Side-chain preferences of a minibinder for an XRE family regulator

The site on this XRE family transcriptional regulator from Monoglobus pectinilyticus poses a problem of mixed chemistry. Aliphatic and aromatic side chains from several helices lie beside exposed loop backbone and charges of both signs, so a binder has to cover an oily surface while accommodating its polar neighbours.

Target sequence: MIKIYTQFIRERIAKLRTQENISARELGFRLGQSGGYINSIENGNSLPSLRGFLNICEYFQITPHEFFNEDIEYPKILHDIMSGCSDLDKETLDSILVLINKINK

Starting design, a helical minibinder of 78 residues: MSLRMLPPDEFRRRLEKVAPLINIIFGDSTEEDYEELAEMYEKAYEAAKNGEISKEEFNERFGSFLDLIEDLEEERNQ

Computed backbone of the complex, before any changes:
């Protein structure tokens, strides 16, 4: 159980940063940490603290739920789509759904 | 039955019981980090109770931590 959590955390951080084309070194600095901070996590030498984890979620503008949801391939993009749709009326949402269904066939 | 919104004092109590295992997952966490999490939880719990945020929004923030606590409690009991 613990090993599943630790492995997921490391892989998820690498996924999130590579999806935004950010190097491990640059992400460390953007989080207010050292340039080796993210590399140490991804290489299996450390794990983020509770505060560090929450800061990572905040940086990527996702919730802890979105972070841990393995079914979400692009958590930041999906989060932004959902936020953009929150004020749309039913006719507009139905039109978006029709488009999505045509793309997916 | 799954617990979606534990009272804040129960969240603190259960969190403290599994803290040694949480420290394996979230390395180098301090007592201040745990206190900050518990304070964030309490504020969100009050907001959800008052209808200021939905239960779904509360779950987005803390559901994963509740799931983790339950998983670690089960592992400790085995």
């Amino acid at each position: 159980m613990i090993k599943i959590y630790t492995q997921f955390i490391r892989e998820r951080i690498a996924k999130l940063r590579t999806q935004e084309n950010i190097s491990a070194r640059e992400l460390g600095f953007r989080l207010g940490q050292s340039g080796g901070y993210i590399n140490s996590i991804e290489n299996g030498n450390s794990l983020p603290s509770l505060r560090g984890f929450l800061n990572i979620c905040e940086y990527f503008q996702i919730t802890p739920h979105e972070f841990f949801n393995e079914d979400i391939e692009y958590p930041k993009i999906l989060h932004d789509i959902m936020s953009g749709c929150s004020d749309l009326d039913k006719e507009t949402l139905d039109s978006i759904l029709v488009l999505i269904n045509k793309i997916n066939k | 039955m799954s617990l979606r919104m534990l009272p804040p004092d129960e969240f603190r109590r259960r969190l403290e019981k599994v803290a040694p295992l949480i420290n394996i997952i979230f390395g180098d966490s301090t007592e201040e980090d745990y206190e900050e999490l518990a304070e964030m939880y309490e504020k969100a719990y009050e907001a959800a109770k008052n209808g200021e945020i939905s239960k779904e929004e509360f779950n987005e923030r803390f559901g994963s931590f509740l799931d983790l606590i339950e998983d670690l409690e089960e592992e400790r009991n085995q």

All structures here are computed, and every verdict on binding is a prediction drawn from a modelled interface, not a measurement. Each trial modifies the best design so far, called the reference, and is compared with it. Replacements are always in the binder.

Trial 1 makes the replacements I25→Y and E60→K, which are expected to reduce affinity greatly. In the reference, I25 in the first helix rests against target I2 and Y5, while E60 in the third helix hydrogen-bonds to target T63 and H65. The variant cannot be placed reliably on the target, so its contacts cannot show which change is responsible.

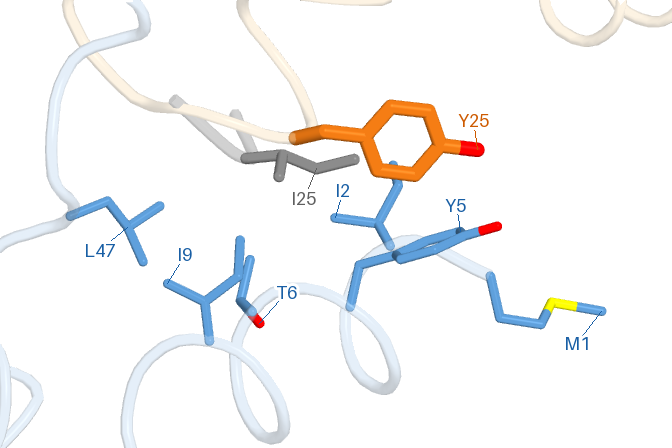
I25→Y is shown near target I2, Y5 and I9, with the old side chain gray, the new one orange and target residues blue. In every panel, a dashed line is a polar contact in that particular model; the text counts only contacts that most of the models share.

Trial 2 pairs I25→L with R61→F, and a large reduction in affinity is expected. Binder R61 only grazes target P64 in the reference, and no dependable bound structure emerges for the variant. Leucine is as hydrophobic as isoleucine but branches differently, so shape may matter beside target I2 and Y5, although the new phenylalanine could also be responsible.

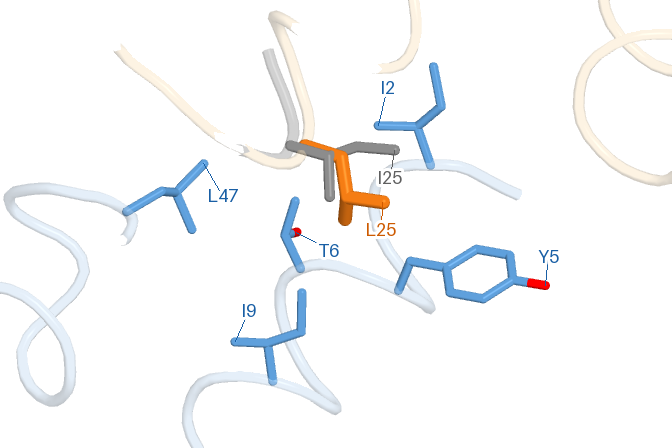
I25→L is shown with target I2, Y5, T6, I9 and L47.

In trial 3, E36→I and E60→Q together are expected to enhance affinity, and both enter the reference. Binder Q60 keeps the hydrogen bonds to target T63 and H65 and adds a backbone hydrogen bond with T63. It also removes a negative charge near target E66, plausibly easing repulsion. In the second helix, position 36 gives up its salt bridge to target R51, but binder E32 forms one instead. Neither replacement can be credited alone.

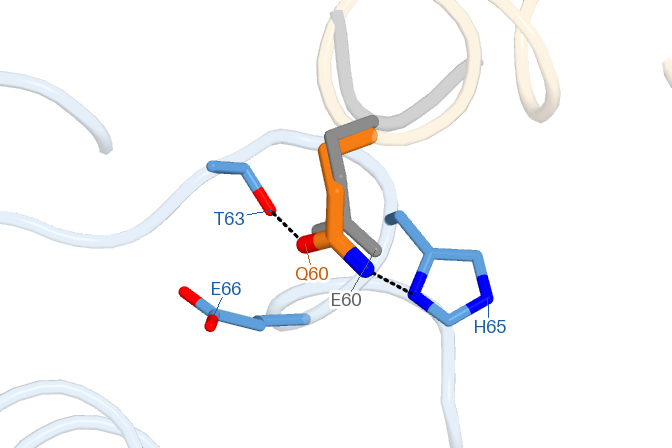
E60→Q is shown with target T63, H65 and E66.

Trial 4 combines G27→Q, S64→P and L68→I, a set that is expected to enhance affinity and is carried forward. In the loop after the first helix, Q27 lies along target S46 and L47 and hydrogen-bonds to the L47 backbone, keeping glycine's backbone bond to target P48 but not that to S49. Proline extends position 64 from target F68 to target P64 and H65, and I68 touches target F68 as well as Y5. Binder Q60 loses its backbone bond with target T63, but the broader packing may outweigh this.

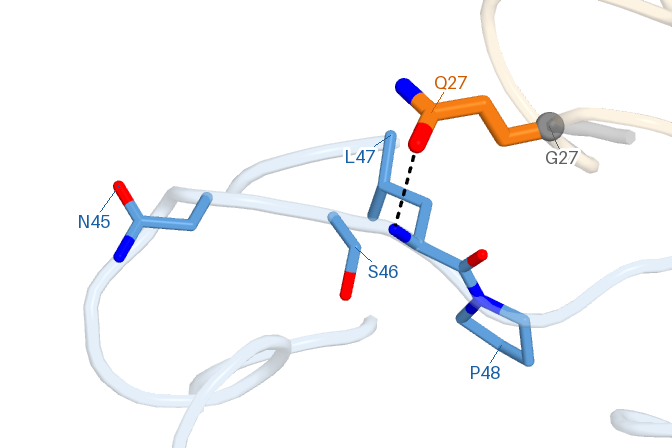
G27→Q is shown with target N45, S46, L47 and P48.

Trial 5 introduces F26→D and S29→M, which are expected to reduce affinity sharply. In the reference loop, F26 sits among target I9, S49, L50 and F53, and S29 hydrogen-bonds to the backbone of target L50. The variant's placement is uncertain. A carboxylate would suit that nonpolar patch poorly, and methionine lacks serine's hydroxyl, so either could contribute.

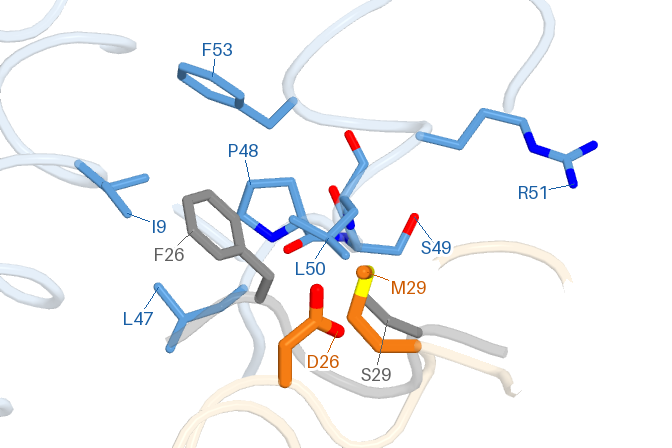
F26→D and S29→M are laid onto the reference pose near target I9, L50 and F53.

Trial 6, with L21→Q and Y34→F, leaves expected affinity about the same, and the reference stands. Glutamine meets target I2 as leucine does, and phenylalanine preserves the contact with target L50, suggesting that the tyrosine hydroxyl adds little.

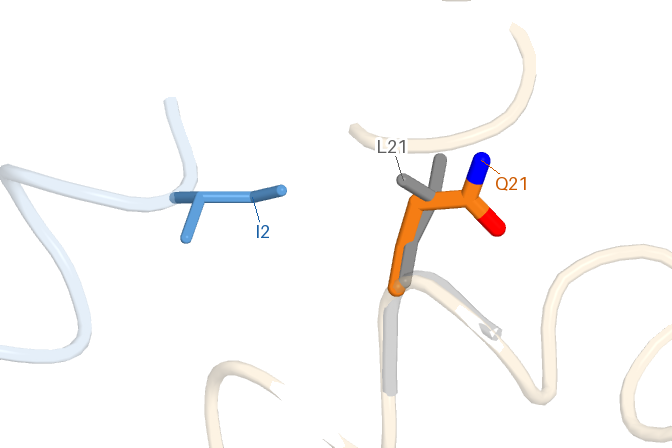
L21→Q is shown with target I2.

In trial 7, F26→L and D33→E are expected to reduce affinity. Leucine still touches target S49, L50 and F53 but no longer reaches I9. Binder E33 trades aspartate's salt bridge with target R51 for hydrogen bonds to the L50 and R51 backbone. Binder E32 also loses its bridge, and S29 stops packing against target L50. Both poorer filling and lost charge pairing are plausible causes.

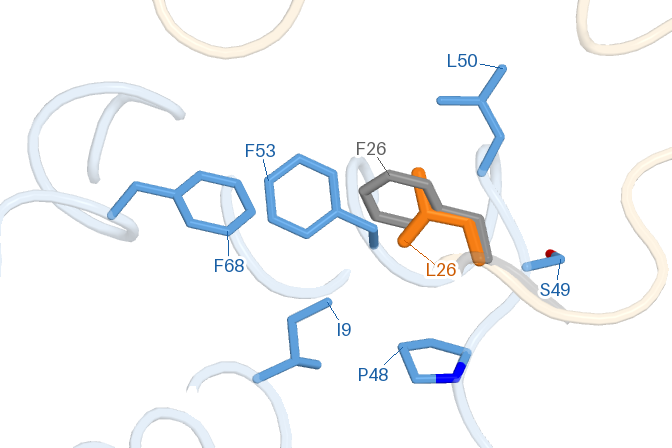
F26→L is shown with target I9, S49, L50 and F53.

Trial 8 couples L21→S with F26→L, and affinity is expected to fall. The small serine scarcely reaches target I2, and L26 again misses target I9, while binder D33 takes over from S29 in packing against target L50. The recurrence suggests that the aromatic ring fills this patch better, though S21 may share the cost.

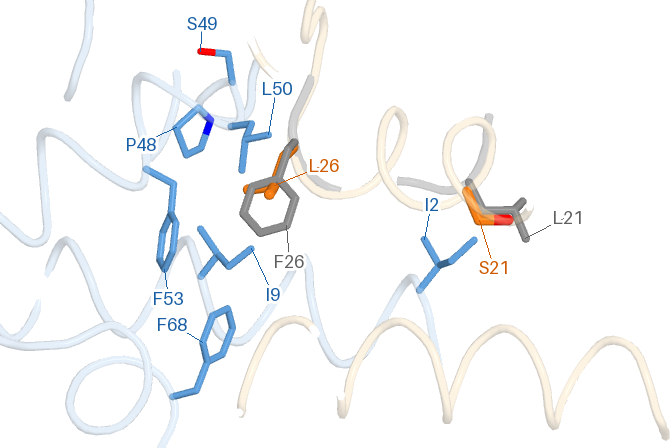
F26→L and L21→S are shown with target I2, I9, L50 and F53.

Trial 9 makes S29→A and F65→I, with a steep reduction in expected affinity. In the reference, F65 in the third helix spans target L50, F53, L54 and P64. The variant has no trustworthy bound arrangement, but isoleucine probably cannot cover as much surface, and alanine removes the hydroxyl available to the backbone of target L50.

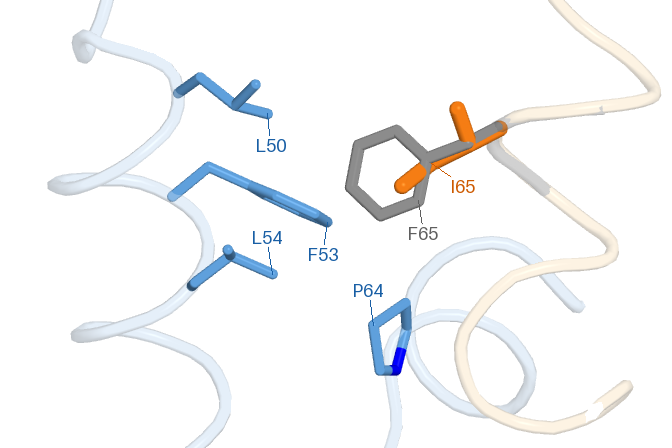
F65→I is shown with target L50, F53, L54 and P64.

For trial 10, N50→R, N59→F and R61→M are expected to leave affinity essentially unchanged, and none is kept. Binder position 50 makes no lasting target contact with either residue, and position 59 only brushes target H65. Methionine settles against target P64 more fully than arginine does, without evident benefit.

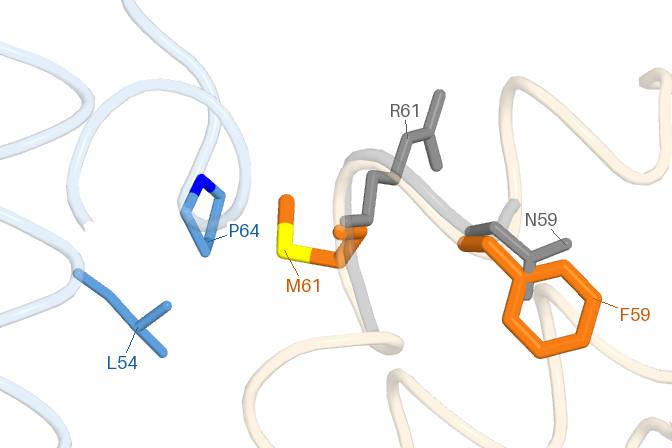
R61→M and N59→F are shown with target L54 and P64.

Trial 11 brings I25→D and E75→R, which are expected to reduce affinity greatly. Binder E75 only skims target M1 and I2 in the reference, whereas I25 packs against target I2 and Y5. A charge at that nonpolar contact is the likelier cause, but no reliable complex is available to support this.

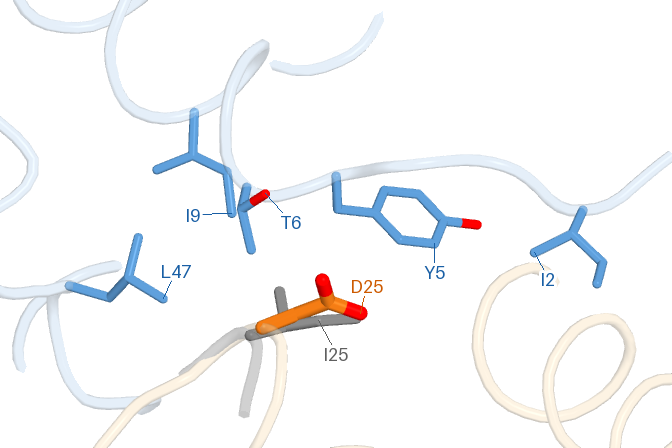
I25→D is shown with target I2, Y5, T6 and I9.

Trial 12 joins F26→L, I36→E and P64→W, and a large drop in affinity is expected. Binder L26 loses target I9, and E36 regains the salt bridge to target R51 as E32 loses it. Tryptophan gains target F53 and L54 but leaves H65. Binder E75 also engages target I2, while Q27 and S29 lose some packing. These mixed changes do not readily explain the size of the drop.

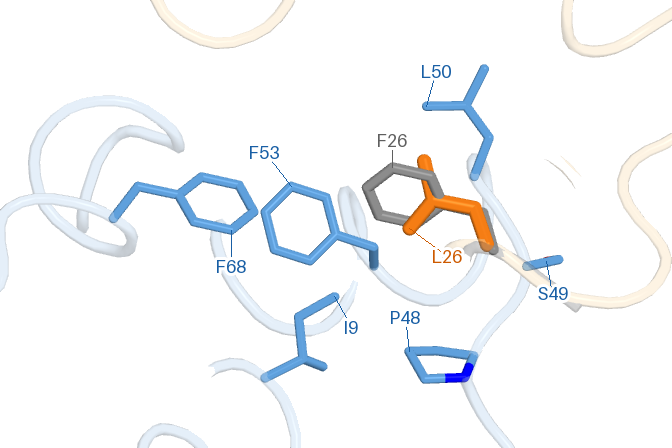
F26→L is shown among target I9, L50, F53 and F68.

In trial 13, L37→I, P64→A and I68→D are expected to reduce affinity severely. In the reference, L37 touches target L50, the proline covers target P64, H65 and F68, and I68 lies against target Y5 and F68. The variant's position is unresolved. Burying aspartate beside aromatic rings would probably be costly, though the other replacements may also disturb packing.

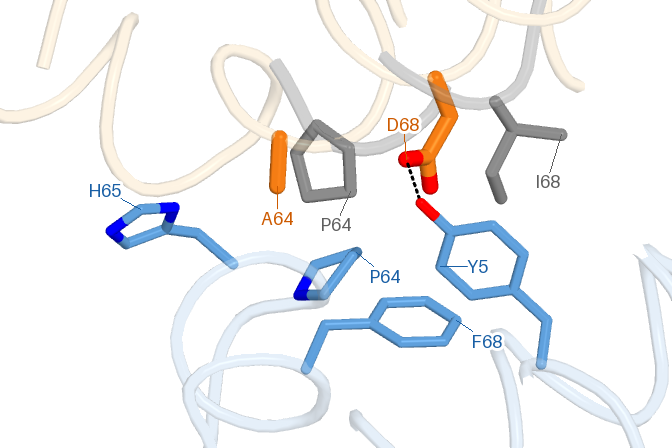
P64→A and I68→D are shown with target Y5, P64, H65 and F68.

Trial 14 applies L37→F, P64→R and D71→L, and expected affinity is much reduced. Binder F37 adds contact with target L54, while R64 leaves target P64 and hydrogen-bonds to target H65 and N69. Leucine forfeits aspartate's hydrogen bond to target Y5 and its contact with target M1, and binder Q60 swaps its side-chain bond to target T63 for a backbone one. The new contacts apparently fail to repay these losses.

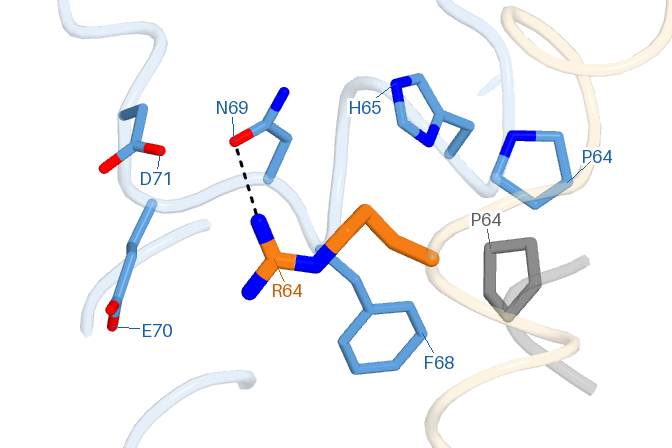
P64→R is shown with target P64, H65, F68 and N69.

With M1→L and I36→T in trial 15, little change in affinity is expected, and the reference is retained. The binder's first residue lets go of target H65, position 36 stays at the fringe of target R51, and binder E32 loses its salt bridge. Neither lost contact appears essential.

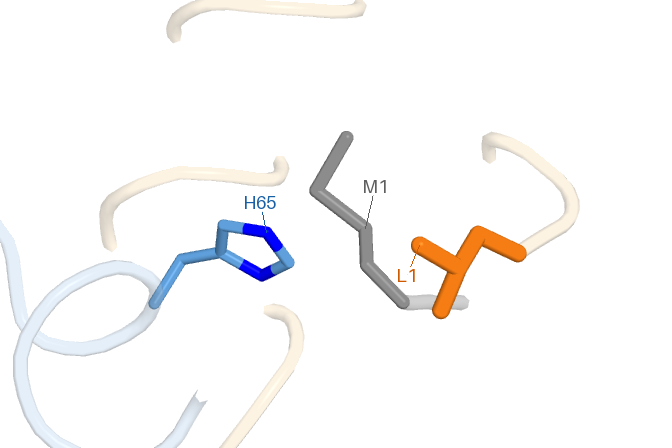
Binder M1→L is shown with target H65.

Trial 16 makes F65→Q, D67→T and E75→H, which are expected to reduce affinity sharply. Binder D67 and E75 have only glancing contacts in the reference, with target Y5 and with target M1 and I2 respectively. Suspicion therefore falls on putting a polar amide against target L50, F53, L54 and P64, although the variant yields no convincing bound structure.

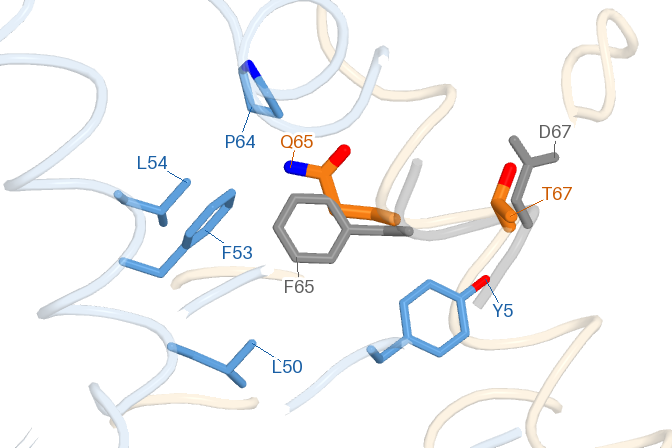
F65→Q and D67→T are laid onto the reference pose near target Y5, F53, L54 and P64.

In trial 17, D28→G and L72→Q are expected to reduce affinity. Binder position 28 remains marginal to target S49, and Q27 gains a backbone bond to that residue. Glutamine only brushes target M1, I2 and Y5, whereas leucine packs against I2. The lost hydrophobic contact may be responsible, as may a loop made more flexible by glycine.

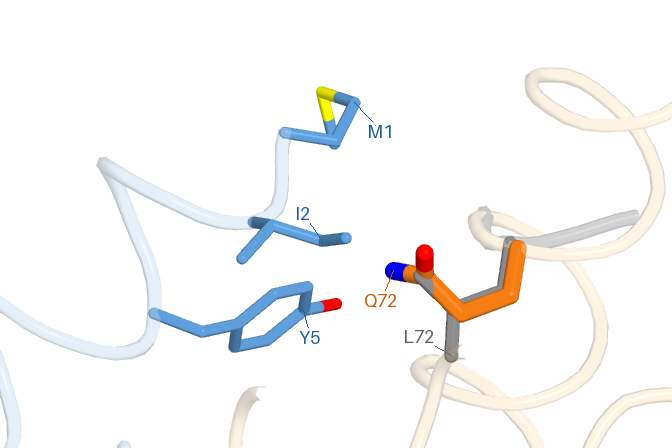
L72→Q is shown with target M1, I2 and Y5.

Trial 18 combines D33→Q, L72→V and E75→F, for a large expected reduction in affinity. Target R51 loses its salt bridges to both D33 and E32, the shorter valine falls away from target I2, and binder S29 and M40 lose packing against target L50 and L54 respectively. Binder F75 now lies against target M1 and Y5, which seemingly cannot compensate.

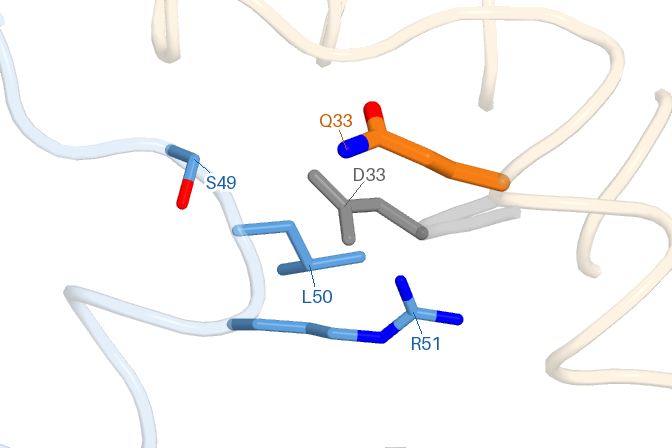
D33→Q is shown with target S49, L50 and R51.

Trial 19 introduces L21→E, I36→E and Q60→R; expected affinity holds roughly steady, and the set is not adopted. Binder E21 still contacts target I2, and E36 bridges to target R51. Arginine keeps the packing against target T63 and H65 and the backbone bond to H65, but loses the hydrogen bond to T63 and forms no salt bridge with target E66. This tolerance hints that tyrosine, more than lysine, is the difficulty in trial 1.

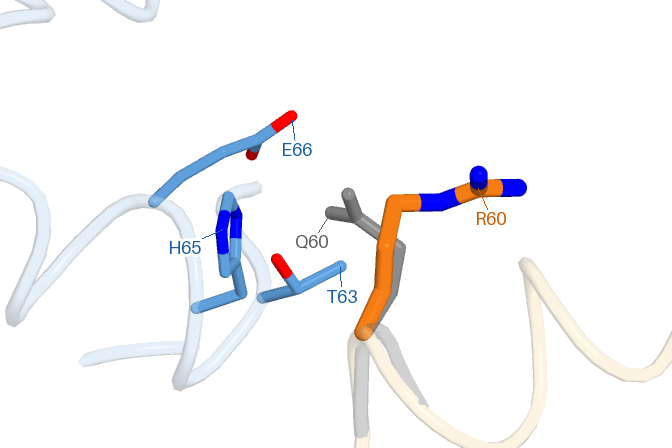
Q60→R is shown with target T63, H65 and E66.

The best design overall is that of trial 4. It carries E36→I, E60→Q, G27→Q, S64→P and L68→I, which together are expected to enhance affinity over the start, and its interface is modelled with confidence.

Final sequence: MSLRMLPPDEFRRRLEKVAPLINIIFQDSTEEDYEILAEMYEKAYEAAKNGEISKEEFNQRFGPFLDIIEDLEEERNQ

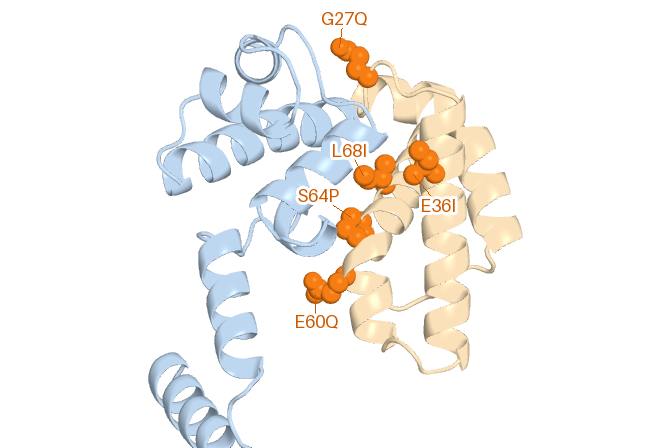
The whole final complex is shown with the target pale blue, the binder pale orange and side chains that differ from the start as orange spheres.

Because replacements always come in groups, the preferences of single positions are inferences. The predictions favor a closely fitted hydrophobic centre, with binder F26 reaching target I9, L50 and F53, and binder F65 spanning target L50, F53, L54 and P64. Beside these rings they favor aliphatic I25, I68 and L72 over the surface formed by target I2, Y5 and F68, and a compact proline at position 64. Around the edge they favor binder Q27 and S29 bonding to target backbone, D33 pairing with target R51, D71 bonding to target Y5, and a residue without negative charge, such as glutamine, at position 60.

Binder positions 1, 21, 34, 36, 50 and 59 appear to tolerate some variation. The predictions disfavor charged or polar side chains in the hydrophobic centre, smaller substitutes for F26 or F65, departures from isoleucine at position 25, bulky residues at position 64, and new peripheral contacts gained at the expense of established ones.